The target is a eukaryotic protein from Ascomycota.

Target sequence: MFLSMLRGRLGFCWKSSVQRLRYYSTKGEQSIAEKLKNAFQPTQLQVEDISGGCGSMYQINITSEAFRGKPLVKQHRMVNEVLQEDIKNMHGLQLVTKSR

Starting nanobody, numbered sequentially along the chain: DVQLQESGGGLVQAGGSLRLSCAASGSLLDAFMRGWWRQAPGKEREFVARINSKGETTLADSVKGRFTISIDSAENTLALQMNRLKPEDTAVYYCFAIEDDFYWGQGTQVTVSS

Predicted complex (target, then binder):
């Protein structure tokens, strides 16, 4: 009889097979959205976990007057400052910023 | 560049009050947004309060009715009045401002003992 269990690979995200539908907002999406709302008061905001609910990859679309008159690099830097702790746990971030 | 300096933190008994202040090298009146976030040990930084360019204030649900945010335009300072403090309010409190960039202060420790 075998006494030990084989351990899966580290970093593998089992949530990619979870039956949770992608139509539902995750806690990760909600947390990120609240941070951006409280910093930038966006007129449009879309936060989507594109890693199947694992929280490792996000797509963010944000429109805010805070970005007016600023080059794109600075707009992205400002978002990254708000999300600096969240980004440490991400493998990827697709970020679109608009001023209007 | 804007530099932000917090003050007013310390040790206080539960039920007590503290007033935090944030001095800025740039004009807080011209900022798009400014306010306070906090970080308790082992937790993510969380929003506390903000005031926008129109003077509209927003507070986190956990501090509504207990905390008040204001700007002293003559002193160019942002204040956070914290009343009826609870042990769960223990954290490092950070001032933030958005003007030409996003700025954080260095933080001030607030410790509420039971």
């Amino acid at each position: 009889m075998f006494l030990s269990m084989l351990r899966g690979r580290l970093g593998f995200c089992w949530k990619s097979s979870v039956q949770r539908l992608r139509y539902y907002s995750t806690k990760g999406e909600q947390s990120i959205a609240e941070k951006l709302k409280n910093a930038f008061q966006p007129t449009q905001l879309q936060v989507e976990d594109i890693s199947g609910g694992c929280g490792s990859m996000y797509q963010i679309n944000i429109t805010s007057e805070a970005f007016r008159g600023k080059p794109l690099v600075k707009q992205h830097r400002m978002v990254n400052e708000v999300l600096q702790e969240d980004i440490k746990n991400m493998h990827g971030l697709q970020l679109v910023t608009k001023s209007r | 560049d804007v530099q932000l300096q917090e003050s007013g933190g310390g040790l206080v008994q539960a039920g007590g009050s503290l007033r935090l202040s944030c001095a800025a090298s740039g004009s807080l009146l011209d900022a798009f947004m400014r306010g306070w976030w906090r970080q308790a040990p082992g937790k993510e930084r969380e929003f506390v309060a903000r005031i926008n360019s129109k003077g509209e204030t927003t507070l986190a649900d956990s501090v509504k009715g207990r905390f008040t945010i204001s700007i002293d335009s003559a002193e160019n300072t942002l204040a956070l009045q914290m009343n009826r403090l609870k042990p769960e309010d223990t954290a490092v409190y950070y001032c933030f401002a958005i003007e030409d960039d996003f700025y954080w202060g260095q933080g001030t420790q607030v410790t509420v003992s039971s």

Nothing here is measured in a lab: both the structures and the effect of each edit are computed predictions.

What does F96G do in the binder's CDR3, where the phenylalanine only grazes target N38?

Result: The modelled interface deteriorates sharply, and the starting design stays. The mutant has no reliable pose. So small a contact hardly explains the loss, but the ring may support the base of CDR3, which flexible glycine cannot do.

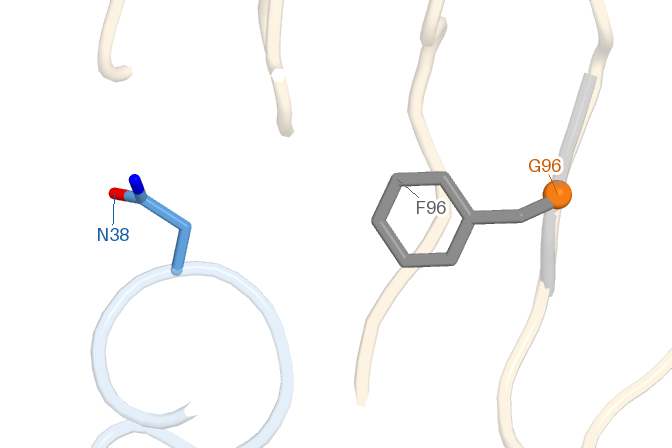
F96G laid onto the earlier design's pose near target N38, with the old side chain gray, the new one orange and target residues blue. Throughout, dashed lines are the polar contacts of just the one model drawn; some don't hold up in repeat predictions, and the text doesn't count them.

Binder D100 hydrogen-bonds to target K74 through its own backbone. What happens when D100K reverses its charge?

Result: This mutant is predicted to bind far more weakly and is dropped. It cannot be placed on the target with confidence. Lysine could make the same backbone bond, so the likely trouble is its positive charge near target K70 and K74.

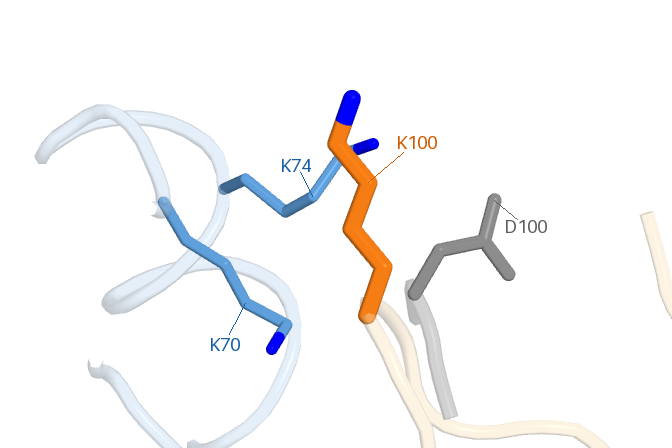
D100K laid onto the earlier design's pose, with target K70 and K74.

In the binder's CDR1, F32 rests against target F40, E65 and A66. What comes of adding a hydroxyl with F32Y?

Result: The modelled interface is essentially unchanged, so F32 stays. Tyrosine keeps those contacts and adds a hydrogen bond to the backbone of target F40. The shared ring probably does the work, while the new bond may only repay the cost of taking the hydroxyl out of water.

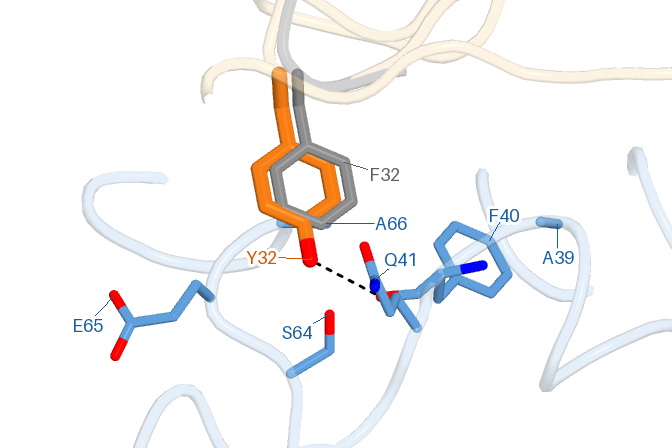
F32Y among target A39, F40, Q41, S64, E65 and A66.

How does the binder respond to E99R, a charge reversal at a CDR3 residue whose backbone hydrogen-bonds to target K70?

Result: The modelled interface improves, making this mutant the best design so far. The backbone bond persists, and binder R50 gains a hydrogen bond to the backbone of target K37. The new side chain makes no contact with the target, so its effect may be indirect, perhaps through the shape of an otherwise acidic loop.

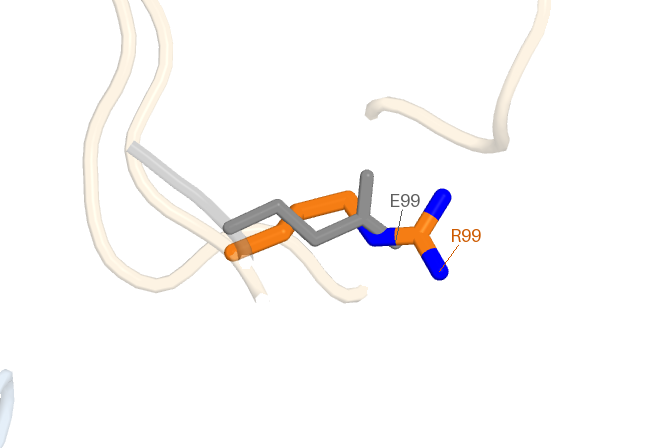
E99R, with no target residue close enough to be drawn.

With binder R99 holding that backbone bond to target K70, what does R99K change?

Result: The lysine mutant is predicted to bind more tightly still, and K99 is carried forward. It keeps both the positive charge and the backbone bond. The contacts do not explain why lysine outdoes arginine.

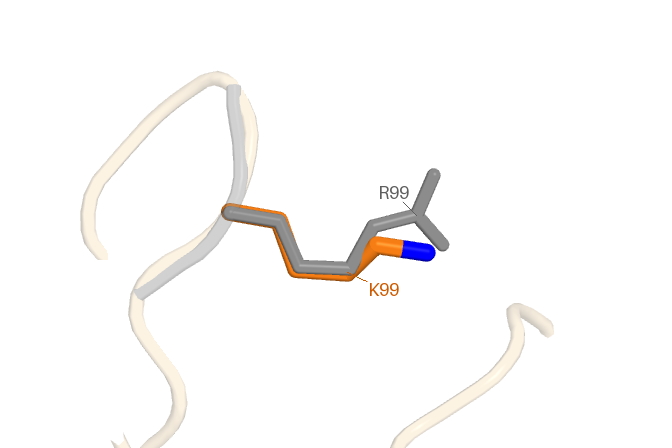
R99K, with no target residue near enough to appear.

Binder D101 lies against target K74 and forms a salt bridge with target R77. What follows when D101E lengthens this CDR3 acid?

Result: Predicted binding weakens, and D101 is retained. Glutamate forms salt bridges with both target residues, but binder D100 loses its backbone bond to target K74, and binder W37 loses contact with target A39. The longer side chain may shift the loop at a cost greater than an exposed salt bridge repays.

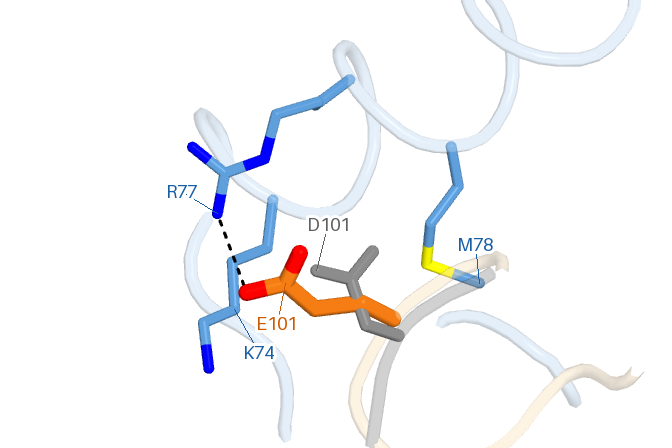
D101E beside target K74, R77 and M78.

In CDR2, binder R50 hydrogen-bonds to the backbone of target K37 and N38 and leans on target N38 and Q41. How does R50Y fare?

Result: A large deterioration of the modelled interface rules the edit out. No dependable pose emerges. A rigid, neutral ring probably fits poorly where arginine's flexible chain delivers hydrogen-bond donors to the target's backbone.

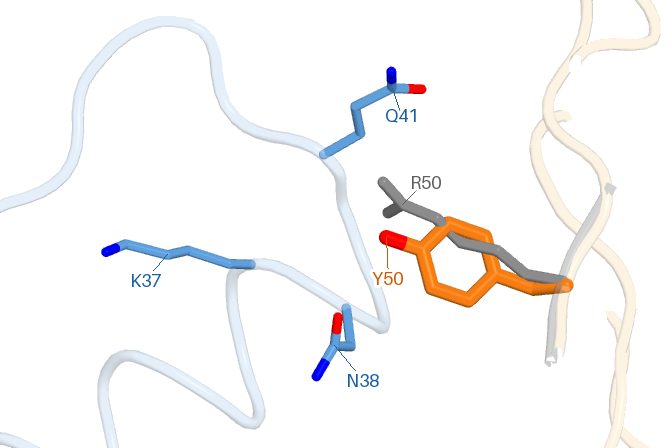
R50Y laid onto the earlier design's pose, with target K37, N38 and Q41.

What is the effect of F102R, given that this CDR3 ring of the binder nestles among target F40, M78, E81 and V82?

Result: Binding is predicted to be much weaker, so the best design so far stands. The mutant's placement on the target is uncertain. Although target E81 offers an opposite charge, the rest of the patch is hydrophobic, and burying arginine there is likely to be costly.

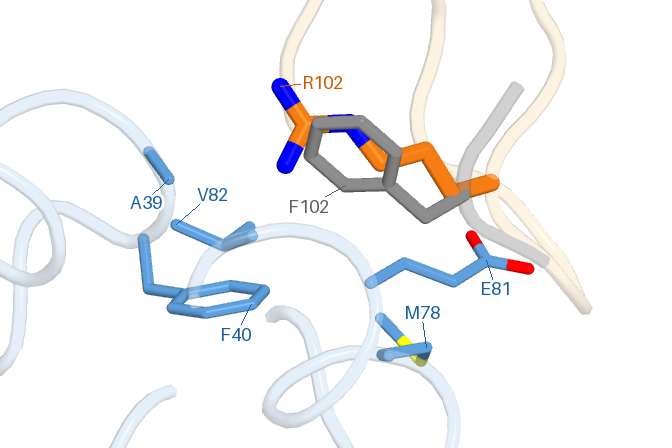
F102R with target A39, F40, M78, E81 and V82.

What if R50Q puts a neutral amide in place of the binder arginine that reaches target K37, N38 and Q41?

Result: The modelled interface deteriorates greatly, and the edit is set aside. Glutamine still touches target N38 and bonds to its backbone, but loses target K37 and Q41. Binder W37 also parts from target A39. The shorter, uncharged side chain seems able to do only part of arginine's job.

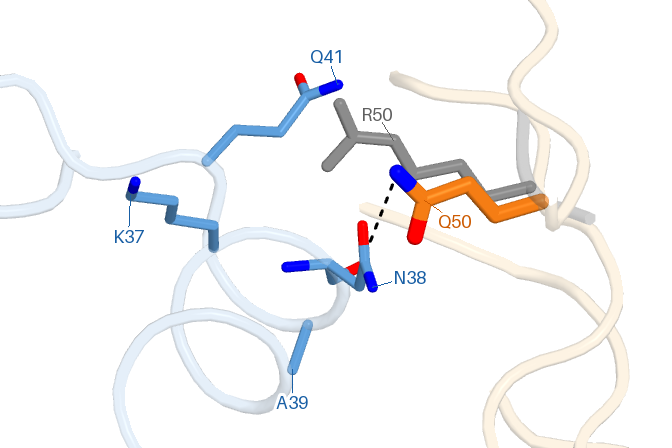
R50Q near target K37, N38, A39 and Q41.

And R50V, which offers the same target residues, K37, N38 and Q41, a small hydrophobic side chain?

Result: The mutant is predicted to bind more weakly, so R50 remains. Valine only brushes target N38, and binder W37 loses target A39. Elsewhere, binder N52 settles against target Q41 and binder W104 hydrogen-bonds to target E81, which may partly offset the missing backbone bonds.

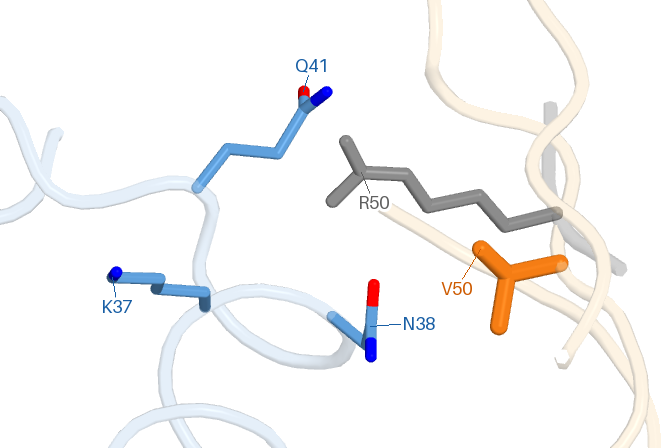
R50V near target K37, N38 and Q41.

F32I trades the binder's aromatic ring on target F40, E65 and A66 for a branched aliphatic group. What does that do?

Result: Predicted binding falls steeply, and F32 is kept. Isoleucine reaches only target A66. Binder R50 gains a hydrogen bond to target N38 but loses the one to the backbone of target K37. Since tyrosine is tolerated here, the patch appears to need the breadth of a ring as well as its hydrophobicity.

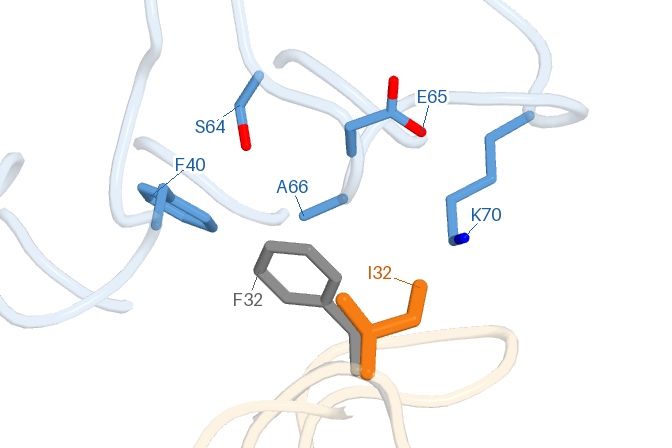
F32I with target F40, S64, E65, A66 and K70.

Binder M33, in CDR1, sits against target Q41. How does M33R affect the complex?

Result: The modelled interface deteriorates severely, and the mutant is discarded. The new arginine touches target Q41 and hydrogen-bonds to it. Binder R50, however, loses its backbone bonds to target K37 and N38 and its packing against N38, gaining only a different hydrogen bond to that residue. Two nearby arginines may crowd and repel each other.

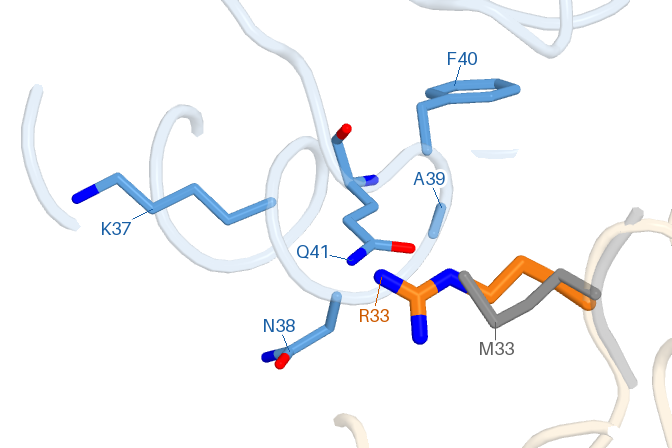
M33R alongside target K37, N38, A39, F40 and Q41.

What does a short polar side chain, from R50T, make of the binder arginine's site on target K37, N38 and Q41?

Result: Weaker binding is predicted, leaving R50 in place. Threonine hardly reaches target N38. As with valine, binder N52 gains packing on target Q41 and binder W104 bonds to target E81, while binder W37 loses target A39. The resemblance suggests that a hydroxyl adds little on a side chain this short.

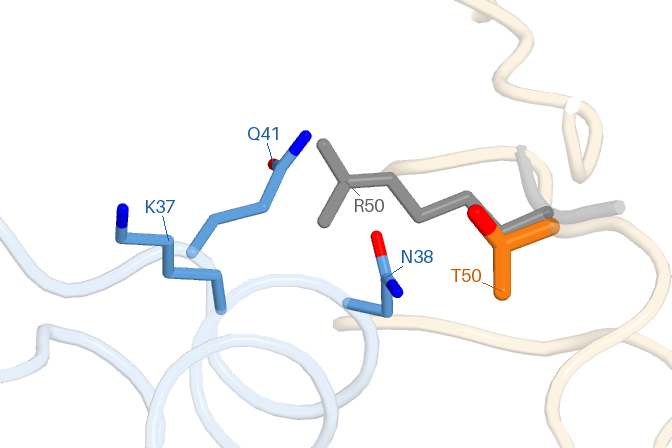
R50T near target K37, N38 and Q41.

F102V shrinks the binder side chain that meets target F40, M78, E81 and V82. Where does that lead?

Result: The modelled interface improves, and V102 joins K99 in the best design so far. Valine touches the same target residues. Binder I98 now reaches target A39, while binder M33 leaves target Q41. A compact side chain that is still hydrophobic may let CDR3 sit closer to the target's helices.

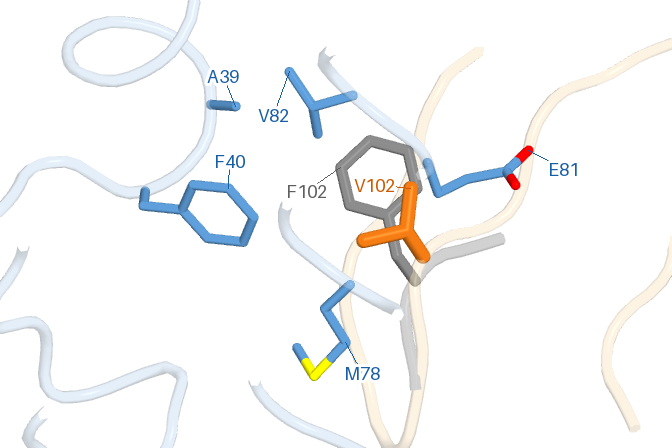
F102V among target A39, F40, M78, E81 and V82.

With V102 present, binder R50 rests on target N38 and Q41 without its earlier backbone bonds. What does R50Q do in this setting?

Result: This mutant is predicted to bind more weakly and is not kept. Glutamine holds target N38 but not Q41, which binder M33 touches again. The loss is milder than for the earlier R50Q, perhaps because there are no backbone bonds to give up, yet arginine's reach still seems to count.

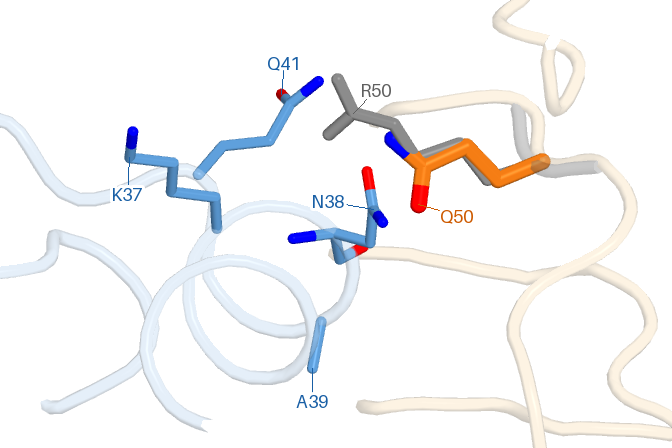
R50Q with target K37, N38, A39 and Q41.

Binder N52, in CDR2, hydrogen-bonds to target Q41. What happens with N52S?

Result: The modelled interface deteriorates, so N52 stays. Serine makes only glancing contact with target Q41, although binder M33 regains its contact there. Serine is probably too short to keep the hydrogen bond that asparagine's amide makes.

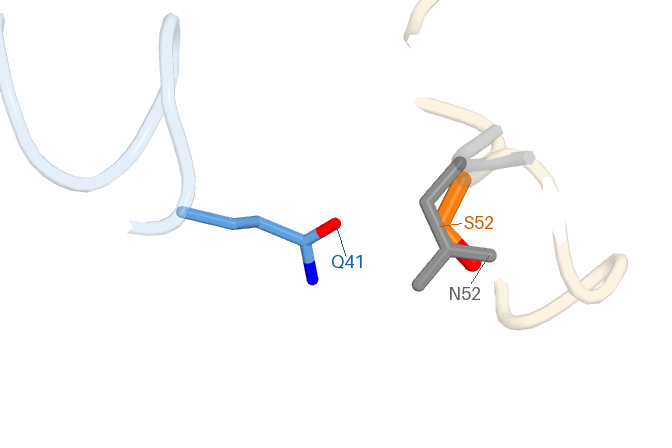
N52S beside target Q41.

Which design comes out best overall? It is E99K/F102V, which has a confidently modelled interface and is predicted to bind far more tightly than the starting nanobody.

Final sequence: DVQLQESGGGLVQAGGSLRLSCAASGSLLDAFMRGWWRQAPGKEREFVARINSKGETTLADSVKGRFTISIDSAENTLALQMNRLKPEDTAVYYCFAIKDDVYWGQGTQVTVSS

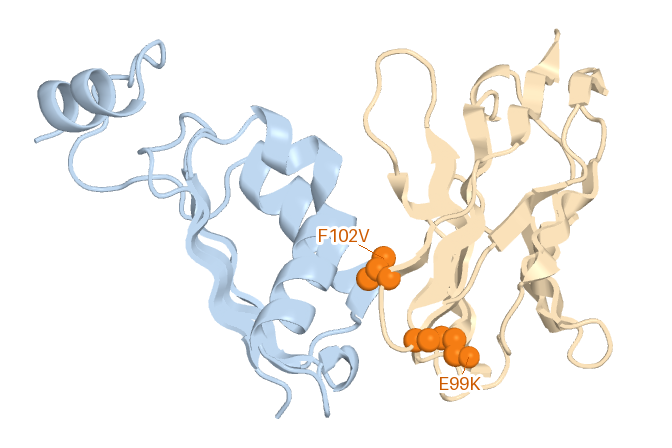
The whole final complex, with the target pale blue, the binder pale orange and the side chains changed by E99K/F102V as orange spheres.

What does this target want from a binder? The predictions favor hydrophobic cover for target A39, F40, M78 and V82, supplied by binder F96, I98 and V102. At binder position 102, compact valine is preferred to phenylalanine. Binder position 32 calls for an aromatic ring, phenylalanine or tyrosine, spanning target F40, E65 and A66.

Around that patch, they favor polar side chains of particular lengths: binder R50 across target N38 and Q41, and binder N52 bonded to target Q41. Binder D100 and D101 suit the basic surface around target K74, while lysine is preferred at binder position 99 for reasons the contacts leave open. The framework also takes part, though no edit tests it. Binder W37 and F47 lie on target N38, binder E44 pairs with target K35, binder Q39 and R45 bond to target E85, and binder W104 meets target E81.

On the binder, the predictions argue against glycine at 96, lysine at 100, arginine at 33 or 102, losing the ring at 32, lengthening D101, shortening N52 and every tested replacement of R50. They also caution against judging an edit by its own new bond: D101E and M33R each add one, yet both disturb other contacts and are predicted to bind more weakly.